# Fitting a nanobody to a PqqD family protein

The site on this target, a PqqD family protein from Chloroflexota, mixes nonpolar side chains with many acidic ones across helices and strands. A binder must cover the oily surface without stranding the charges and backbone groups that would otherwise bond to water.

Target sequence: MDKNSILQRAENVTFEIVADEAILIDINTGTYFSLNEVGTEFWEMLDGEQTIEQHATVIAQKYEVDTSMVVDDLLELAEEMAKDKLVILQ

Starting nanobody: EVQLVESGGGVVQPGGSLRLSCAASGFTLSFKNMYWYRQAAGIERELIAAITPKDSTDYVDSVKGRFTISRDNSENTMYLQMNSLRAEDTGLYYCARENLLYGPITPDSSYLSWGQGTLVTVSS

Predicted structure:
Amino acid sequence: MDKNSILQRAENVTFEIVADEAILIDINTGTYFSLNEVGTEFWEMLDGEQTIEQHATVIAQKYEVDTSMVVDDLLELAEEMAKDKLVILQ
Amino acid sequence: EVQLVESGGGVVQPGGSLRLSCAASGFTLSFKNMYWYRQAAGIERELIAAITPKDSTDYVDSVKGRFTISRDNSENTMYLQMNSLRAEDTGLYYCARENLLYGPITPDSSYLSWGQGTLVTVSS
Repeated sequence: MDKNSILQRAENVTFEIVADEAILIDINTGTYFSLNEVGTEFWEMLDGEQTIEQHATVIAQKYEVDTSMVVDDLLELAEEMAKDKLVILQ
Repeated sequence: EVQLVESGGGVVQPGGSLRLSCAASGFTLSFKNMYWYRQAAGIERELIAAITPKDSTDYVDSVKGRFTISRDNSENTMYLQMNSLRAEDTGLYYCARENLLYGPITPDSSYLSWGQGTLVTVSS
């Protein structure tokens, strides 16, 4: 997985957002996951069309942080989401 | 690669001051809850200070008013200013960060990434 990867939320994952933090539920396994505020923003941006770098650019602008640093943050998160089958690589 | 490197420890007399640094690389420090822990000989690591992405801070009672956690986002570095040091503050001081994703179990210290620690010795 790299900055040019395109991700989509997995269909078997439902979620609710409480206090800007998402709780994800894999309906096939019954496993729960949670994301902090920045992770929740990334999760909500996933559309199966834009790259991780494009999402990182939006987040970097909002938080006034270098895009290259946010790419690293989102790649870490995306790799963990993929391991837990929360996302689909297009 | 995620790295946390503590520095600034040393030997100081009671009543003295030290400033600890935690230099972070491979992640954006301001996106995470960040923590200082300390470990005295024969004791488990103790959480002593925390700072959130929204700059909310919290401290264990024994350091309130003496220690200040802060960060510099342009340097991707967290600090612990320690004033009015006491012999009981002697120990190994660690910085730690939270992960962005927690599950499938309740988050705890097993979901933290750690530095190697910096030694603080307060002796007369």

All structures and outcomes here are computed predictions, with no experiment to confirm them. Each mutant is made from, and compared with, the best design so far, called the parent. Substitutions are always in the binder, which is numbered sequentially rather than by an antibody scheme.

## 1. F31W

F31, in CDR1, lies against target V38, I59, Y63, V65, V70 and D73, and its backbone hydrogen-bonds to target N36. Grafting F31W onto the parent loosens its predicted grip on the target. The mutant cannot be placed reliably, so its contacts are unknown, though an indole may be too large for this pocket.

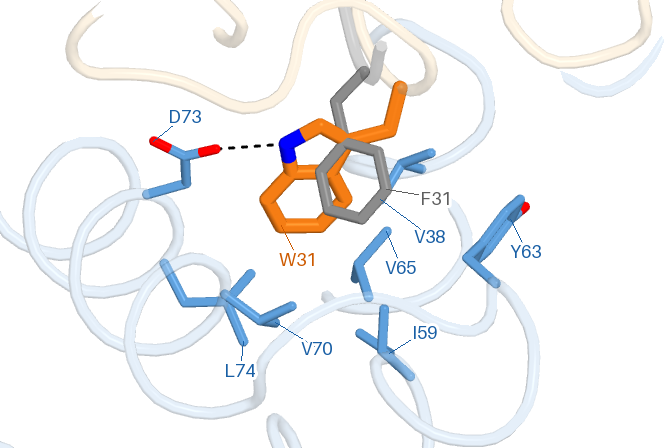
F31W near target V38, I59, Y63 and V70, with the old side chain gray, the new one orange and target residues blue. Throughout, dashed lines are the polar contacts of just the one model drawn; only those that persist from model to model count as bonds in the text.

## 2. L101M

L101, in CDR3, nestles among target F33, L35, E80 and L86. After L101M, the binder is predicted to hold on more loosely than the parent does. The pose shifts: M101 takes over the contacts of binder L100 with target N36 and L77, and binder Y102 loses its backbone bond to target S34. Branched leucine probably keeps the loop in register better than flexible methionine.

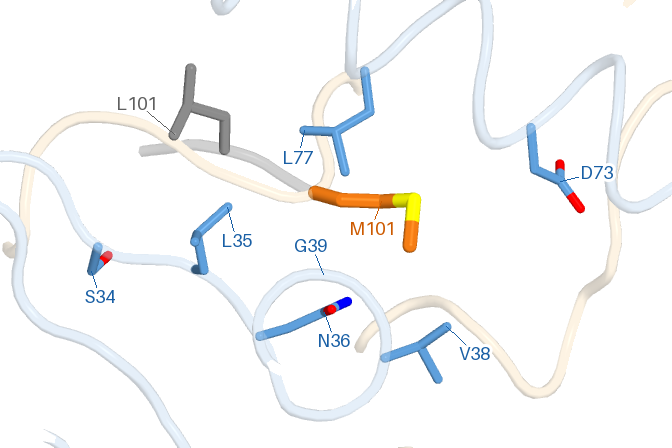
L101M with target L35, N36, V38 and L77.

## 3. L100M

L100, also in CDR3, pairs backbone to backbone with target N36 and touches target L77. It would seem that L100M leaves predicted affinity far higher, and this mutant becomes the parent. M100 keeps both contacts and adds packing against target N36, V38 and G39, while binder K32 gains a salt bridge to target D73. An unbranched chain likely follows this surface more closely.

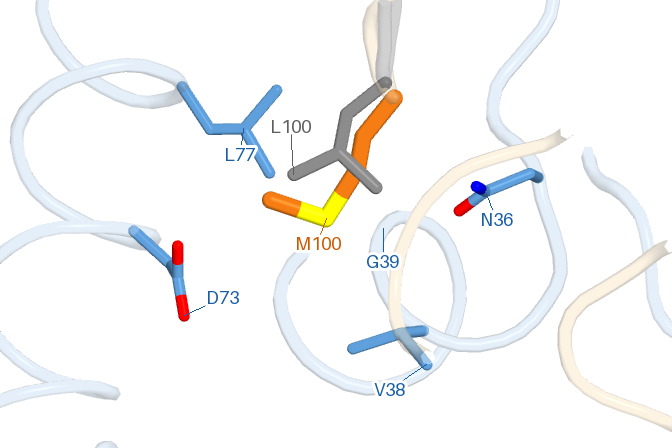
L100M with target N36, V38, G39 and L77.

## 4. P53N

P53, in CDR2, rests on target V38. With P53N, the modelled binder grips the target about the same, and the parent is retained. N53 only grazes target E21, N36 and E37, and hydrogen bonds from binder K54 and N99 disappear. Proline's contact appears to matter little in this parent.

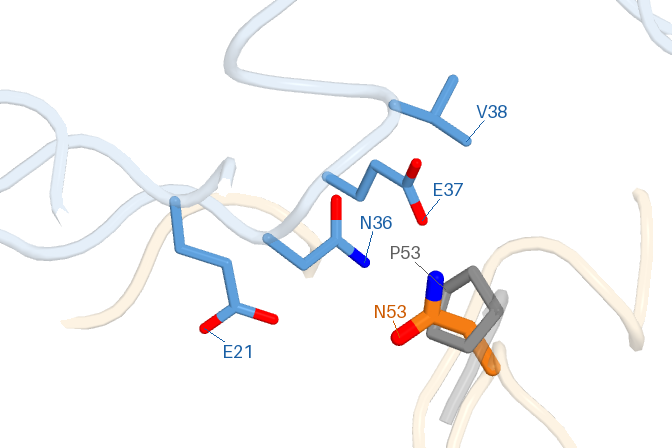
P53N with target E21, N36, E37 and V38.

## 5. F27H+N33L

In CDR1, F27 brushes target M69 and D73, and N33 brushes target N36. Put simply, F27H+N33L is predicted to make the binder stick far less tightly. H27 bonds to the backbone of target D72 and touches target E76, while L33 finds no lasting partner. Binder T28 leaves target V65, and binder K54 leaves target E37. The binder may be seated less well, but neither substitution can be blamed alone.

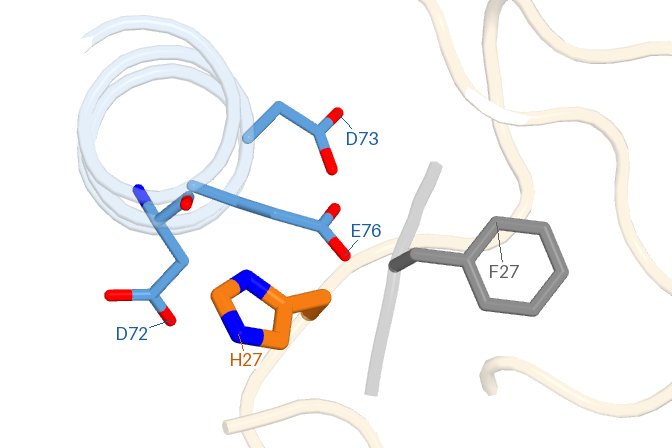
F27H with target D72, D73 and E76.

## 6. F27Y

This substitution adds a hydroxyl to the ring that skims target M69 and D73. F27Y is expected to leave the binder binding far less tightly. Y27 only just reaches target E76, and binder I105 gains a backbone bond to target Y32, but T28 and K54 again lose target V65 and E37. A peripheral residue can evidently matter, perhaps by shaping its loop.

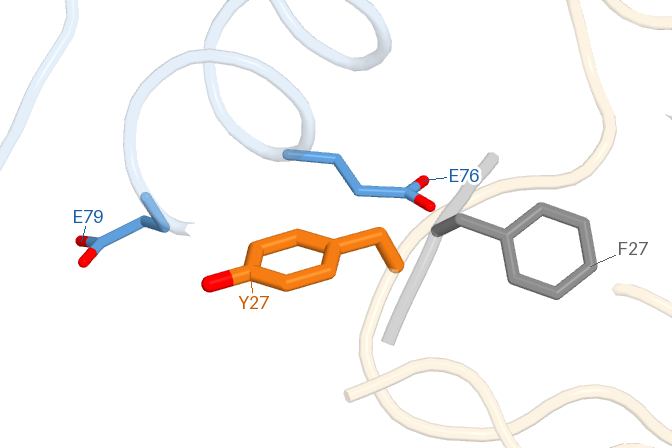
F27Y near target E76 and E79, with the old binder laid onto the new pose.

## 7. K54I+L101Y

K54, in CDR2, touches target E37 and bonds to it through the backbone; L101 sits among target F33, L35, E80, M81 and L86. Grafting K54I+L101Y onto the parent greatly loosens its computed grip. I54 still touches E37 but loses the bond. Y101 keeps leucine's neighbours, adds target L77 and hydrogen-bonds to target D84. These contacts do not readily explain so large a loss, and the substitutions cannot be separated.

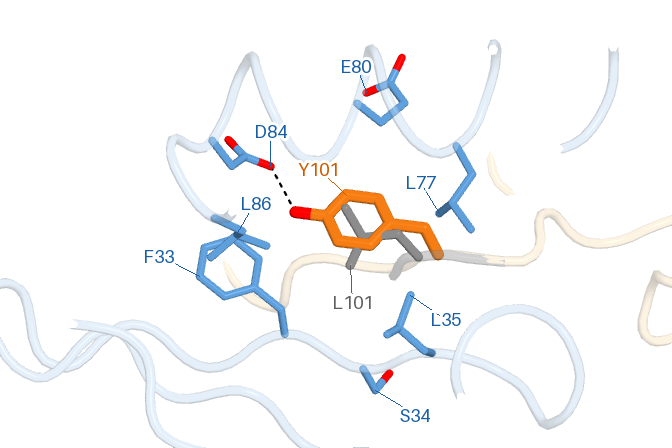
L101Y with target F33, L35, L77 and D84.

## 8. K54R+N99E

K54 contacts target E37, and N99, in CDR3, hydrogen-bonds to target E80. After K54R+N99E, the modelled binder holds on far more loosely than the parent does. R54 forms salt bridges with target D20 and E41, though it approaches the positive target K62. E99 has no stable contact, and salt bridges to target D73 and E76 vanish. A new carboxylate near this acidic surface is a plausible cause, although it is not tested alone.

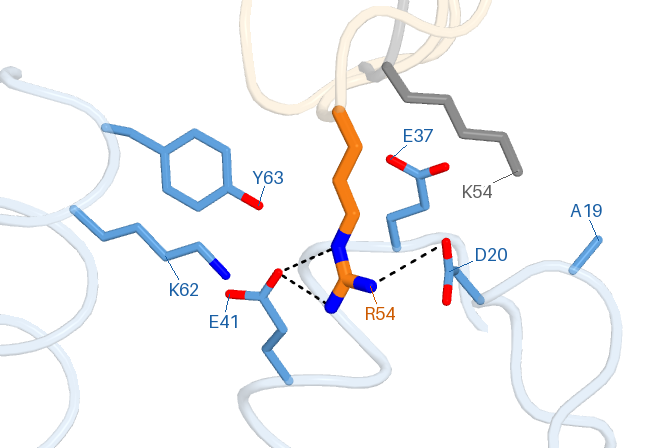
K54R with target D20, E37, E41 and K62.

## 9. F27W

A larger ring replaces F27, which lightly touches target M69 and D73. It would seem that F27W leaves predicted affinity lower. W27 leans on target E76, but binder T28 loses target V65 and its backbone bond to target D73. Every mutant at position 27 disturbs T28, suggesting that phenylalanine helps position CDR1.

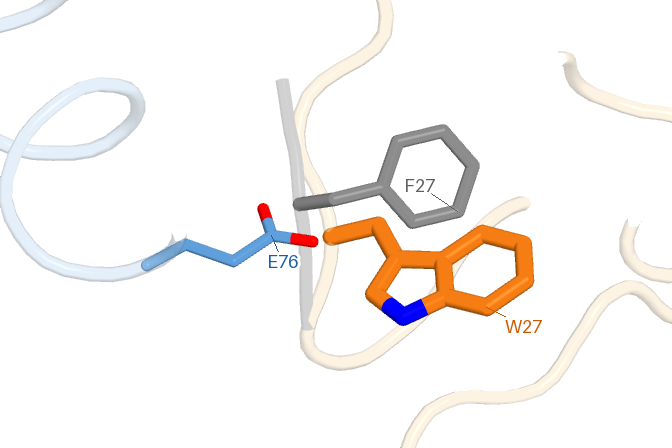
F27W beside target E76, with the old binder laid onto the new pose.

## 10. F31L+N99L

F31 occupies the pocket around target V38, Y63 and V70, while N99 bonds to target E80. With F31L+N99L, the binder is predicted to grip better, and both substitutions are carried forward. L31 gives up target I59 and V65 but keeps the other contacts; L99 has no regular partner. Binder N33 and T52 now bond to target E21 and E37 respectively, and binder P53 reaches target Y63. A smaller pocket residue may let the loops settle closer, though the credit belongs to the pair.

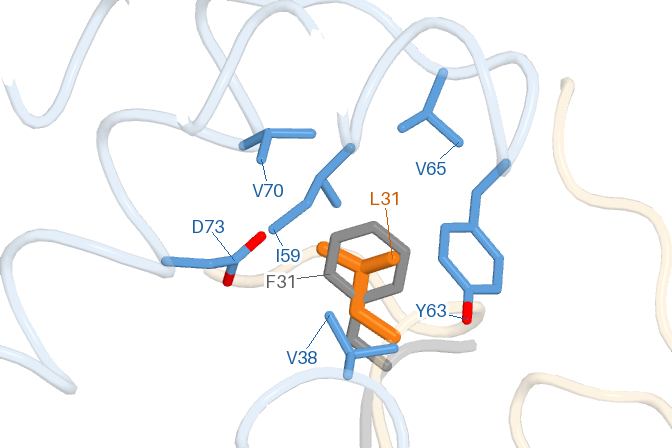
F31L with target V38, Y63, V70 and D73.

## 11. L101H+P104L

L101 fills the patch around target F33, L35 and L86, while P104, further along CDR3, grazes target Y32. Put simply, L101H+P104L makes the modelled binder stick far less tightly. H101 merely skims target F33 and S34, L104 stays marginal, and binder M100 loses its backbone bond to target N36. Polar histidine probably suits this oily patch poorly, although removing proline may also unsettle the loop.

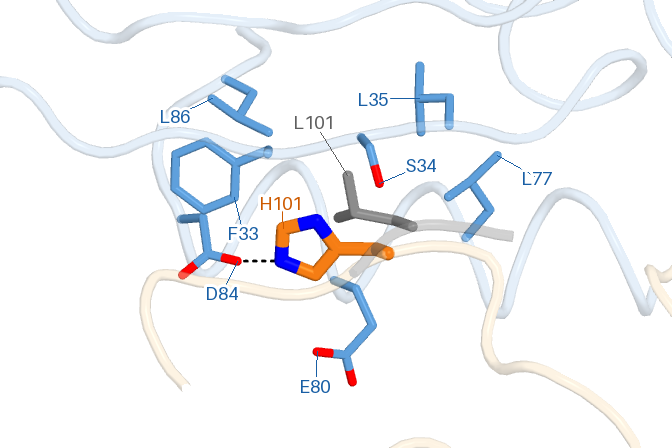
L101H with target F33, S34, L35 and L86.

## 12. K54V+Y102H

In the present parent, K54 forms salt bridges with target D20 and E41 besides contacting E37. Y102, in CDR3, lies on target S34 and pairs with its backbone. K54V+Y102H is expected to leave the binder binding less tightly. V54 retains only packing on E37, and H102 only the backbone bond. Lost charge pairing, lost ring packing or both may be responsible.

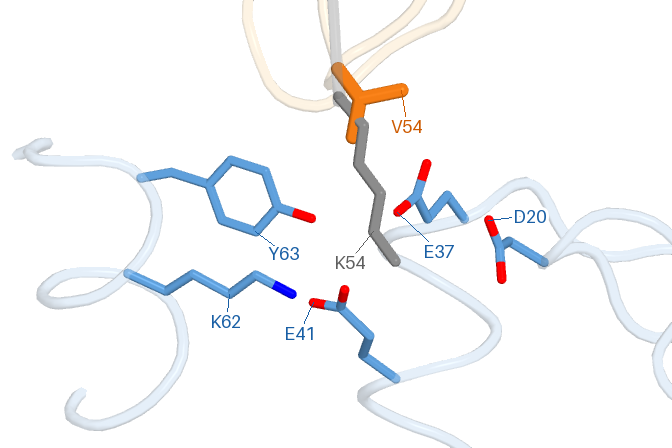
K54V with target D20, E37 and E41.

## 13. R97L+L101E

R97, in CDR3, has no persistent contact in this parent, whereas L101 touches target F33, L35, E80, M81 and L86. Grafting R97L+L101E onto the parent sharply loosens its predicted grip. L97 remains unengaged. E101 takes the backbone bond to target N36 from binder M100 and ends up near the like charge of target D73. The slip resembles that of L101M and suggests that the nonpolar patch rejects a carboxylate, though R97L may contribute.

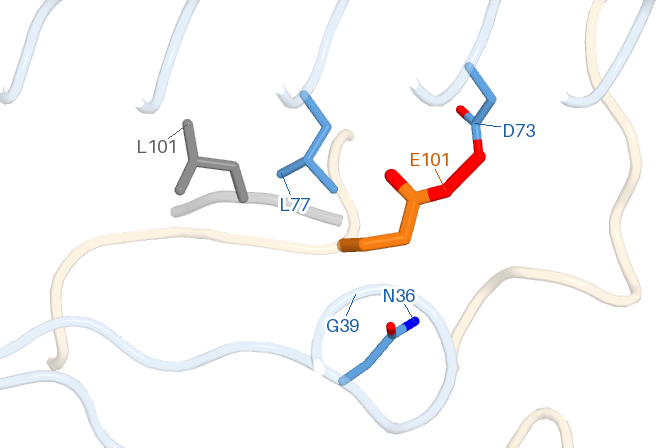
L101E near target N36, D73 and L77, with the old binder laid onto the new pose.

## 14. P53N

This substitution recurs in a parent whose P53 touches target Y63 as well as V38. After P53N, the binder is predicted to hold on far more loosely than the parent does. N53 bonds to target E37, but binder L31 loses target N36, V70 and D73. Proline seems to matter more once F31L+N99L is present, so an earlier neutral result need not transfer to a new parent.

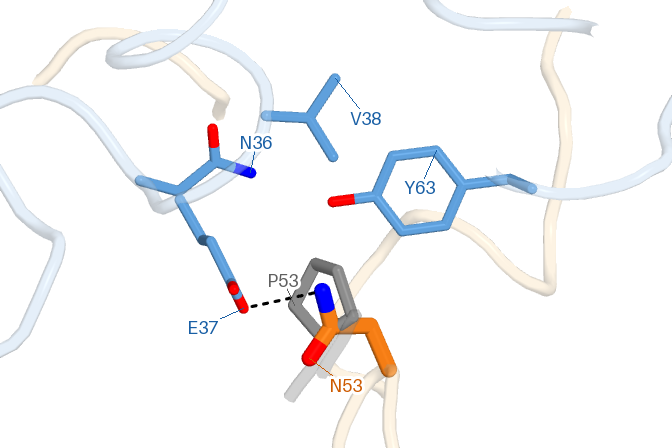
P53N with target N36, E37, V38 and Y63.

## 15. K32Y+Y102F

K32, in CDR1, forms a salt bridge with target D73, and Y102 lies along target S34. It would seem that K32Y+Y102F leaves computed affinity higher, and the mutant becomes the parent. Binder Y32 both hydrogen-bonds to D73 and rests against it, while F102 preserves the S34 contacts without a hydroxyl. Packing plus a hydrogen bond may outweigh the salt bridge, but either substitution could supply the gain.

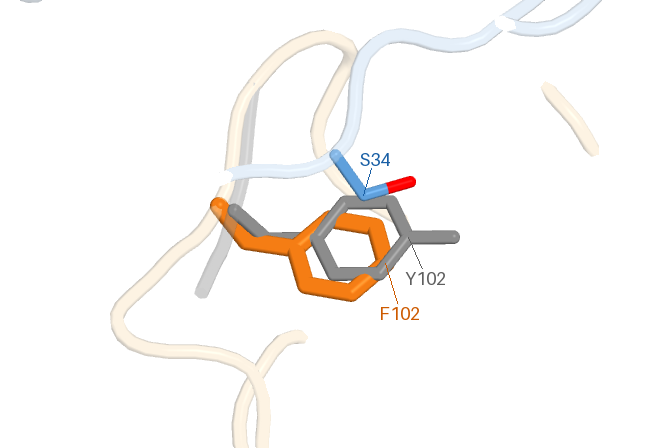
Y102F beside target S34.

## 16. Y32W

Binder Y32 offers target D73 both a ring and a hydrogen bond. With Y32W, the modelled binder grips the target worse. W32 keeps both interactions and adds target E76, but binder L31, N33 and T52 lose their bonds to target N36, E21 and E37 respectively. The bulkier ring probably nudges its neighbours out of place.

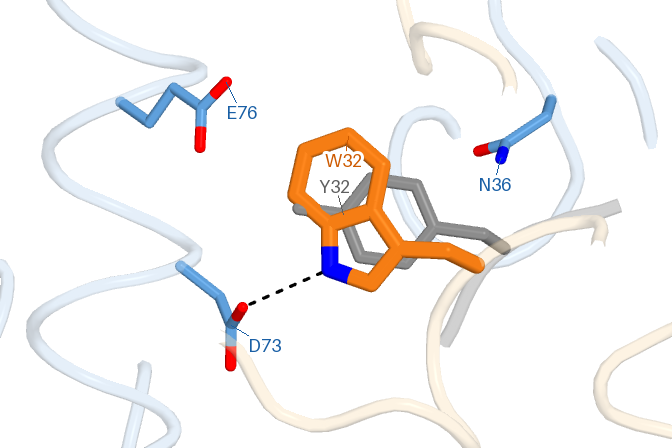
Y32W with target N36, D73 and E76.

## What the target asks of a binder

The best design is mutant 15, which carries F31L+K32Y+N99L+L100M+Y102F. Its interface is confidently modelled, and it is predicted to bind far better than the starting nanobody.

Final sequence: EVQLVESGGGVVQPGGSLRLSCAASGFTLSLYNMYWYRQAAGIERELIAAITPKDSTDYVDSVKGRFTISRDNSENTMYLQMNSLRAEDTGLYYCARELMLFGPITPDSSYLSWGQGTLVTVSS

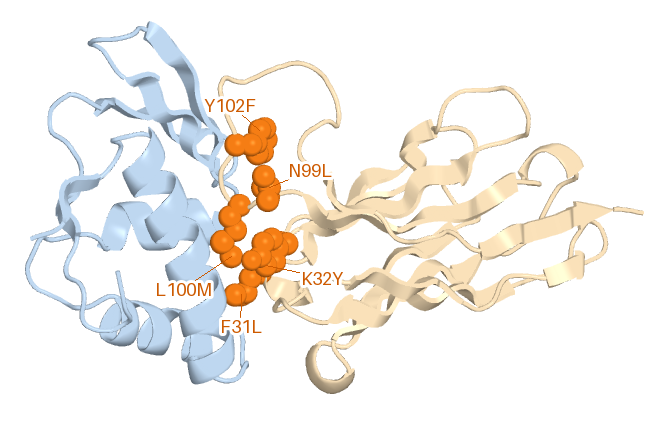
The final complex, with the target pale blue, the binder pale orange and side chains that differ from the start as orange spheres.

The predictions favor a CDR3 that pairs its backbone with target S34 and N36 and presents well-fitted nonpolar side chains: methionine at 100 against target V38 and L77, leucine at 101 among target F33, L35, M81 and L86, and a benzene ring at 102. Of the retained substitutions, only L100M is shown to help on its own.

In CDR1, they favor phenylalanine at 27, apparently supporting T28, a hydrophobic residue such as leucine at 31, and tyrosine at 32 against target D73. In CDR2, they favor keeping proline at 53 and lysine at 54, near target D20, E37 and E41.

They disfavor tryptophan at 27, 31 or 32 and every tested mutant that replaces L101. On the weaker evidence of paired substitutions, they also disfavor an acid at 99 and a nonpolar residue at 54. Across this site, a new local contact seldom pays in the predictions if it costs the backbone hydrogen bonds around it.